The surface that the binder covers is mostly helical, with an exposed tryptophan and a patch of aliphatic side chains bordered by basic residues and loops. It belongs to a SpoU-type tRNA/rRNA methyltransferase domain-containing protein from Bacteria candidate phyla.

Target sequence: MHSLHFVAVNIRSAHNVGSLFRTADALGVAKIWLTGYTPTPEHAQVKKTALGAETSVPWEHVTDPIECLERLRRDGVRLVALEKADRSTDLADYVPVFPIALVLGNEVDGLTTMQIARCDEVVSIRQHGKKESLNVTIAAAIAAWGILNR

Starting binder: QDPEEIFESVDFSAAARELAELLLSMLEHDEKYKEEVEEEVEEVEDDEEELEELEEEYEEVKEDYEEYTEDLEDALEILLELQEKLEAARQ

Co-folded model of the target and the binder:
């Protein structure tokens, strides 16, 4: 069984959260963890964008992102940050070890150094020079696809 | 070149095509939502506070749509490269 979770750390946009639910539903992500100030499906704009996926994909809100990561680690889940960092592995070269929680940072600052340090691995998506970063929901979709389609 | 033209011009594997279609469908939804909010702004009758709130929502939705459109173009190219690399690794 190849279980993948999303952990959203302080995502700002309710629209992005709704899109994340649609992505998770389509790819078979097992659960979404909404942490910090990340909007939840209780917000109307999340529901409007998720188009029902918020009722199909299990989710839980956890106020402290670090607490969420530690709970997942205690349950034997491998924590994989999706971020550009010195120790990152290109997604194409990454060999997944399930179960995995893919950890996603906010639209402006990404993940903090502390949050990355709590992750077992760091994975990045190679881009060819035009833009600094992809929208978080697009990046999550590509990463989840790459992890699940080995 | 817009995302739909890229999608039509590239030979994605079946699994990659499904993801590309998902991403394109989210773009279509975002466009419809932006248009709905724009119509709501146009329908406001003499309520300055409501108009200000709707205009703020419209600007947010419009910015999200524009960002998504730009990123989707890059995303489809990245997806093509990723499927090629993963296929090569299976040899």
């Amino acid at each position: 069984m190849h279980s993948l979770h999303f952990v959203a750390v302080n995502i700002r946009s309710a629209h992005n959260v709704g899109s994340l639910f649609r992505t998770a539903d389509a790819l078979g992500v097992a659960k979404i963890w909404l942490t910090g100030y990340t909007p939840t499906p209780e917000h109307a704009q999340v529901k409007k964008t998720a188009l029902g996926a918020e009722t199909s994909v299990p989710w839980e809100h956890v106020t402290d992102p670090i607490e969420c990561l530690e709970r997942l680690r205690r349950d034997g889940v491998r924590l994989v940050a999706l971020e550009k960092a010195d120790r990152s592995t290109d997604l194409a070269d990454y060999v997944p070890v399930f179960p995995i929680a893919l950890v996603l940072g906010n639209e402006v600052d990404g993940l903090t150094t502390m949050q990355i340090a709590r992750c077992d691995e760091v994975v990045s998506i190679r881009q060819h020079g035009k833009k600094e970063s992809l929208n978080v929901t697009i990046a999550a979709a590509i990463a989840a696809w790459g992890i699940l389609n080995r | 070149q817009d995302p739909e033209e890229i999608f039509e011009s590239v030979d994605f594997s079946a699994a990659a095509r499904e993801l590309a279609e998902l991403l394109l469908s989210m773009l279509e939804h975002d466009e419809k939502y932006k248009e709905e909010v724009e119509e709501e702004v146009e329908e406001v009758e003499d309520d300055e506070e409501e108009l200000e709130e709707l205009e703020e929502e419209y600007e947010e939705v419009k910015e999200d749509y524009e960002e998504y459109t730009e990123d989707l173009e890059d995303a489809l190219e990245i997806l093509l490269e990723l499927q090629e690399k993963l296929e090569a690794a299976r040899q």

The binder, a 91-residue miniprotein, meets this surface with its second and third helices. All structures are computed, and each change in binding reflects how a model rates the predicted interface, with nothing measured. Every mutant is built on and compared with the baseline, the best design so far. Substitutions are always in the binder, and target residues are marked as such.

The first mutant is M26->S + L79->K + L86->D. M26 rests against target S19 and R22, L79 against target W145, and L86 against target R150. Predicted affinity decreases sharply, and the model cannot place the binder reliably. Losing three hydrophobic side chains at once is the likely cause, though their shares cannot be separated.

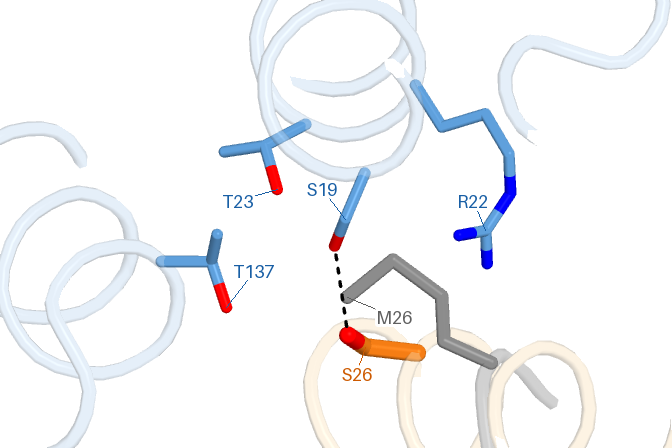
M26->S near target S19, R22, T23 and T137, with the old side chain gray, the new one orange and target residues blue. Each close-up shows one of several predicted models, with close polar atoms joined by dashes; the text counts only contacts that most of the models share.

In H29->D + Q83->D, the histidine lies against target L51, while the glutamine only grazes target W145. The pair is predicted to be beneficial and enters the baseline. D29 keeps the L51 contact and forms a salt bridge with target R22, which loses its hydrogen bond to binder S25. Binder D83 and L86 now both lie against the tryptophan. Charge pairing and closer packing could each contribute.

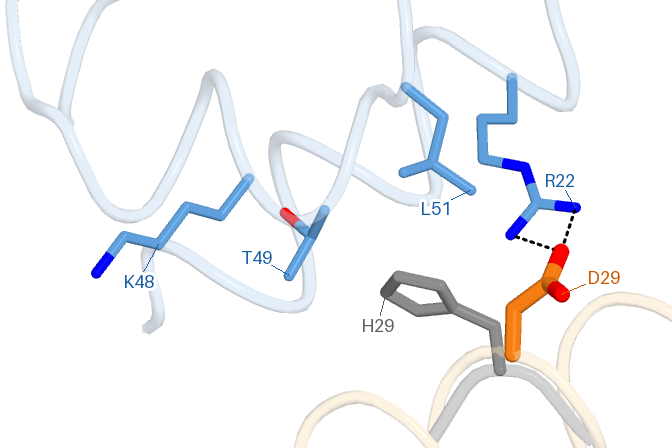
H29->D with target R22, K48, T49 and L51.

E77->K + I78->V alters a glutamate with no lasting contact and an isoleucine nestled among target I125, L134 and I142. The result is predicted to be neutral, so the baseline stands. K77 finds no partner, and V78 leans on target Q127 instead. Binder L19 now reaches target I142, perhaps compensating for the shorter side chain.

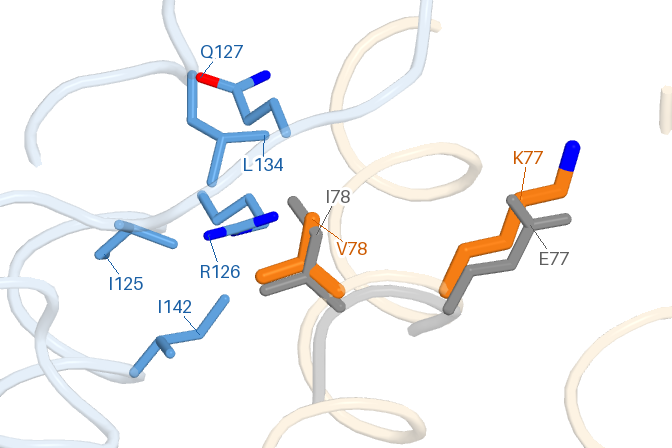
I78->V and E77->K with target I125, R126, Q127, L134 and I142.

A15->E + E57->D + L79->N changes two residues that touch target W145, A15 and L79, together with E57, which pairs with target K48. This is predicted to diminish binding greatly. E15 retains the alanine's packing and backbone hydrogen bond, but the shorter D57 loses the salt bridge, N79 hardly reaches the ring, and binder A16 leaves it. A weakened hydrophobic cover over the tryptophan plausibly explains part of the loss.

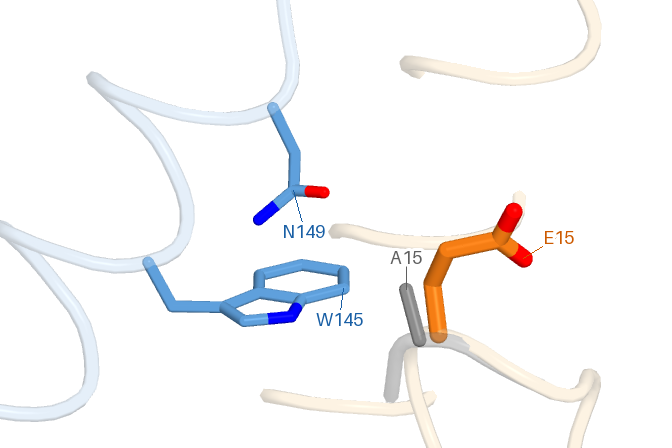
A15->E beside target W145 and N149.

In E60->Q + L82->W, E60 brushes target Q45, and L82 sits among target L91, A92 and W145. Predicted affinity decreases. Q60 has no stable contact, while W82 adds target I142 and G146 to the leucine's partners. Elsewhere, binder A15, D29 and D30 each lose packing. The bulky ring may displace the second helix, although an effect of position 60 cannot be excluded.

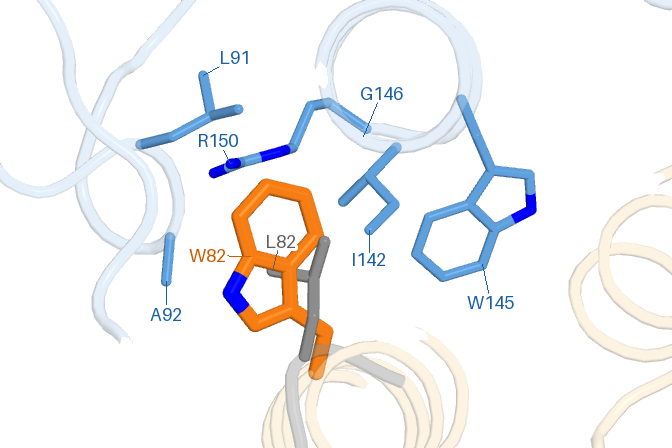
L82->W among target L91, A92, I142, W145, G146 and R150.

L23->N + I78->L replaces a leucine that skims target A141 and the isoleucine beside target I125, L134 and I142. The combination is predicted to be strongly deleterious, and no dependable bound arrangement emerges. Asparagine may disturb a nonpolar environment, or leucine may fit poorly where the beta-branched isoleucine and valine are accommodated.

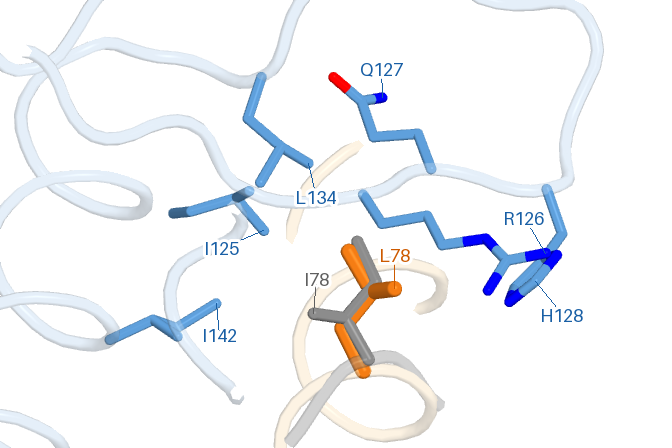
I78->L with target I125, Q127, L134 and I142.

The next mutant is A15->S + Y33->F + D74->E. A15 contacts target W145, Y33 lies on target K48 and T49, and D74 lightly touches target K130 and L134. Predicted affinity is essentially unchanged. S15 adds hydrogen bonds to target W145 and N149, E74 makes one to target Q127, and F33 keeps the tyrosine's partners. Exposed hydrogen bonds may offer little advantage over those to water.

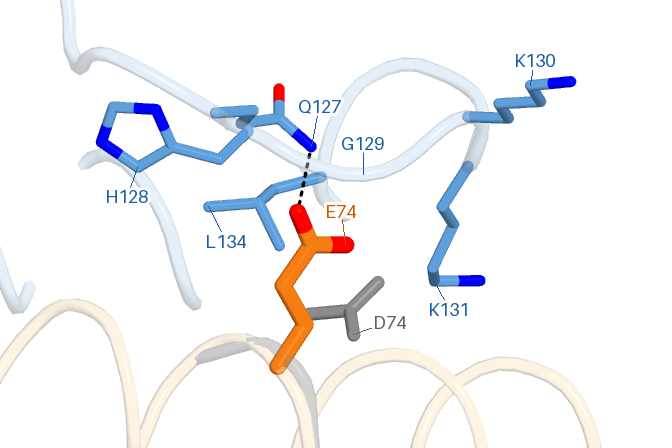
D74->E near target Q127, K130, K131 and L134.

A15->S + Y33->F + V37->D repeats two of these substitutions and changes a valine with no persistent target contact. The effect is predicted to be neutral. S15 bonds as before, F33 also reaches target L51, and D37 forms a salt bridge with target K48. Since binder E57 already pairs with that lysine, a second acid may be redundant.

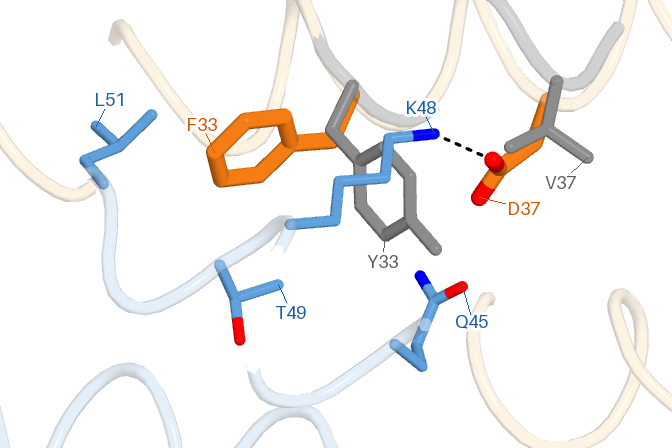
Y33->F and V37->D with target Q45, K48, T49 and L51.

In E60->D + A75->V, the glutamate is at the edge of target Q45, and the alanine just reaches target L134, I138 and I142. A large decrease in affinity is predicted. D60 makes no lasting contact, V75 presses on target I138, and binder D71 loses its packing on target L134. Position 75 may have little room for more than a methyl group, and valine also favors helices less than alanine does.

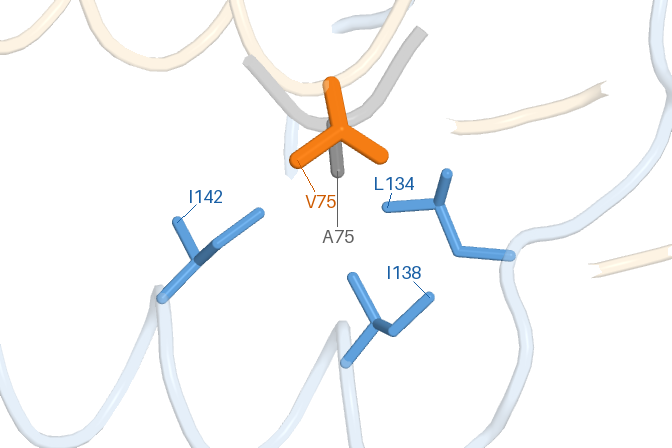
A75->V facing target L134, I138 and I142.

L23->M + Y33->F revisits the leucine near target A141 and the tyrosine on target K48 and T49. Predicted binding holds level. M23 grazes target I138, and F33 adds target Q45. Position 23 apparently accepts another nonpolar chain, and the tyrosine hydroxyl seems dispensable.

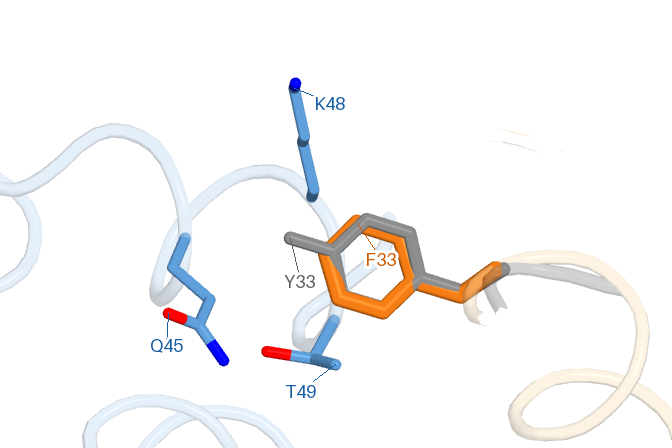
Y33->F with target Q45, K48 and T49.

E60->Q + A75->K returns to the light contacts of E60 with target Q45 and of A75 with target L134, I138 and I142. It is predicted to diminish binding severely. Q60 again lacks a partner. K75 lies against all three aliphatic residues, while binder D71 and I78 lose their packing on target L134. Crowding at 75 would explain both the valine and lysine results, here worsened by a charge in a hydrophobic patch, but both mutants also alter E60.

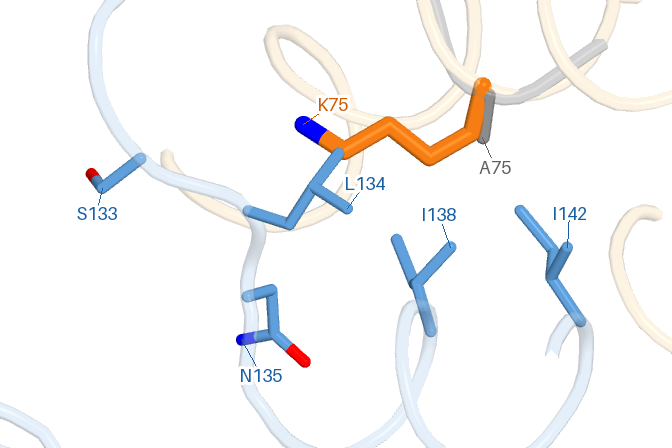
A75->K with target L134, N135, I138 and I142.

A15->S + V61->A + I78->V combines changes at the alanine on target W145, a valine with no steady target contact, and the isoleucine among target I125, L134 and I142. The set is predicted to boost binding, and all three join the baseline. S15 adds a hydrogen bond to the tryptophan while still packing against it, A61 stays clear of the target, and V78 touches its neighbors only lightly. Binder L19 gains target I142. The contacts do not readily explain the improvement, since S15 and V78 each appear in neutral mutants and A61 is never tested alone.

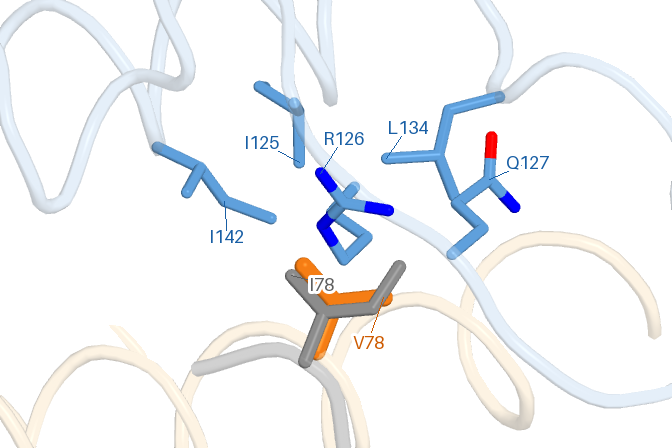
I78->V with target I125, R126, Q127, L134 and I142.

In D30->P + E81->Q, both original acids hydrogen-bond to histidines, D30 to target H15 and E81 to target H128. The mutant is predicted to be deleterious. Q81 preserves its bond, but P30 loses the histidine, and binder D64 and E57 let go of target H15 and K48, respectively. Proline lacks the amide hydrogen that a helix needs and may distort this end of the interface.

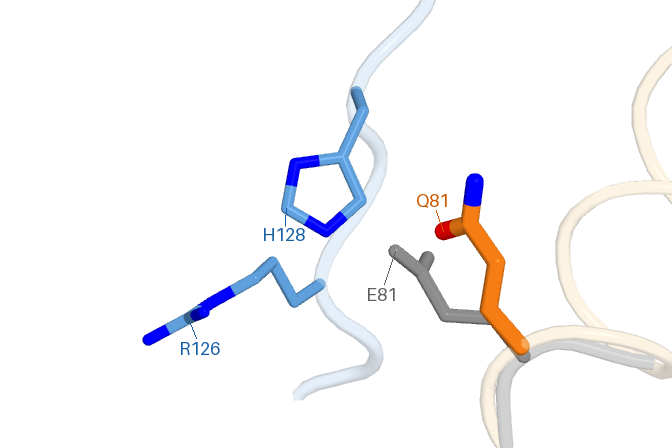
E81->Q beside target R126 and H128.

E43->K + D74->E reverses the charge of a residue that has no regular partner and lengthens the aspartate near target K130 and L134. No appreciable change in affinity is predicted. K43 remains unengaged, while E74 bonds to the backbone of target G129 and lies against target K131 and L134. These loop contacts seem to add little.

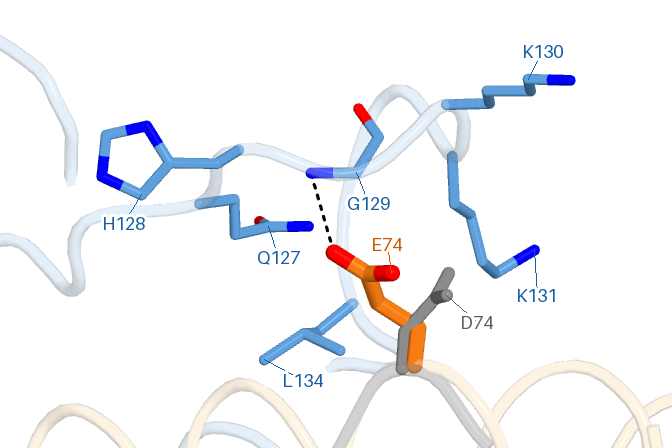
D74->E with target G129, K130, K131 and L134.

Y33->W + D74->E enlarges the ring on target K48 and extends the same aspartate beside target K130 and L134. It is predicted to be neutral, leaving the baseline in place. W33 still rests on the lysine, and E74 bonds to target Q127 while touching target K131 and L134. The lysine's aliphatic stem appears to suit all three aromatic residues about equally.

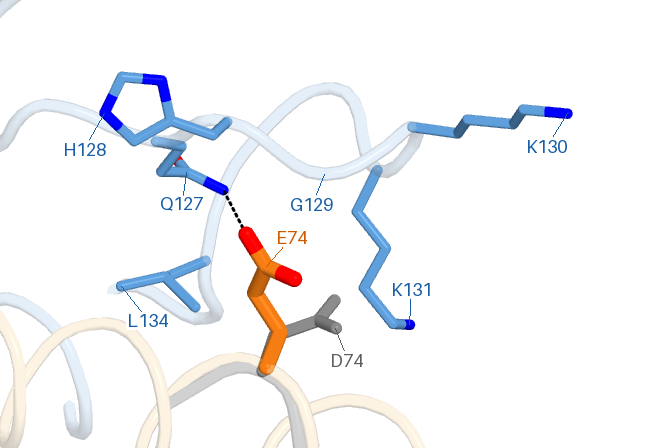
D74->E with target Q127, K131 and L134.

The best design overall carries A15->S + H29->D + V61->A + I78->V + Q83->D. It has a confidently modelled interface and is predicted to bind better than the starting design.

Final binder: QDPEEIFESVDFSASARELAELLLSMLEDDEKYKEEVEEEVEEVEDDEEELEELEEEYEEAKEDYEEYTEDLEDALEVLLELDEKLEAARQ

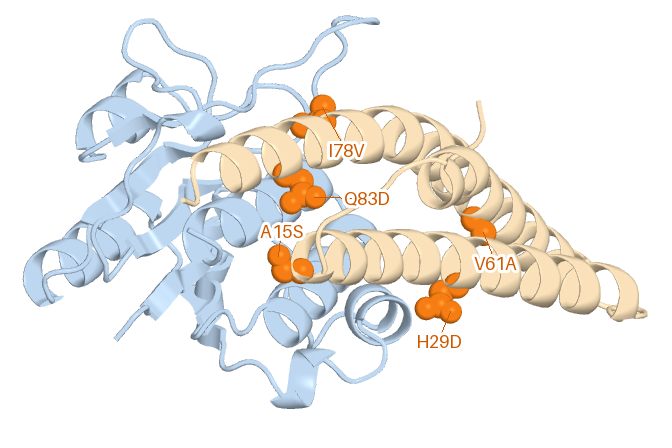
The final complex, with the target pale blue, the binder pale orange and side chains that differ from the start as orange spheres.

The predictions favor a binder that surrounds target W145, using small residues at 15 and 16 and leucines at 19, 79, 82 and 86, with D83 alongside. Nonpolar L22 and M26 cover the target helix bearing S19 to A26, and Y68 covers target I138. Around this core, acids at 29 and 57 pair with target R22 and K48, and those at 30 and 81 bond to target H15 and H128, although glutamine keeps the latter bond. The favored designs have an aromatic ring at 33, alanine at 75, valine or isoleucine at 78, and a nonpolar chain at 23, while 74 accepts either acid.

Because substitutions come in groups, the cautions are inferences. The predictions argue against polar replacements for the core hydrophobic residues, extra bulk at 75 or 82, proline at 30, and possibly leucine at 78 or loss of E60. Additional polar contacts at the rim do not reliably raise predicted affinity.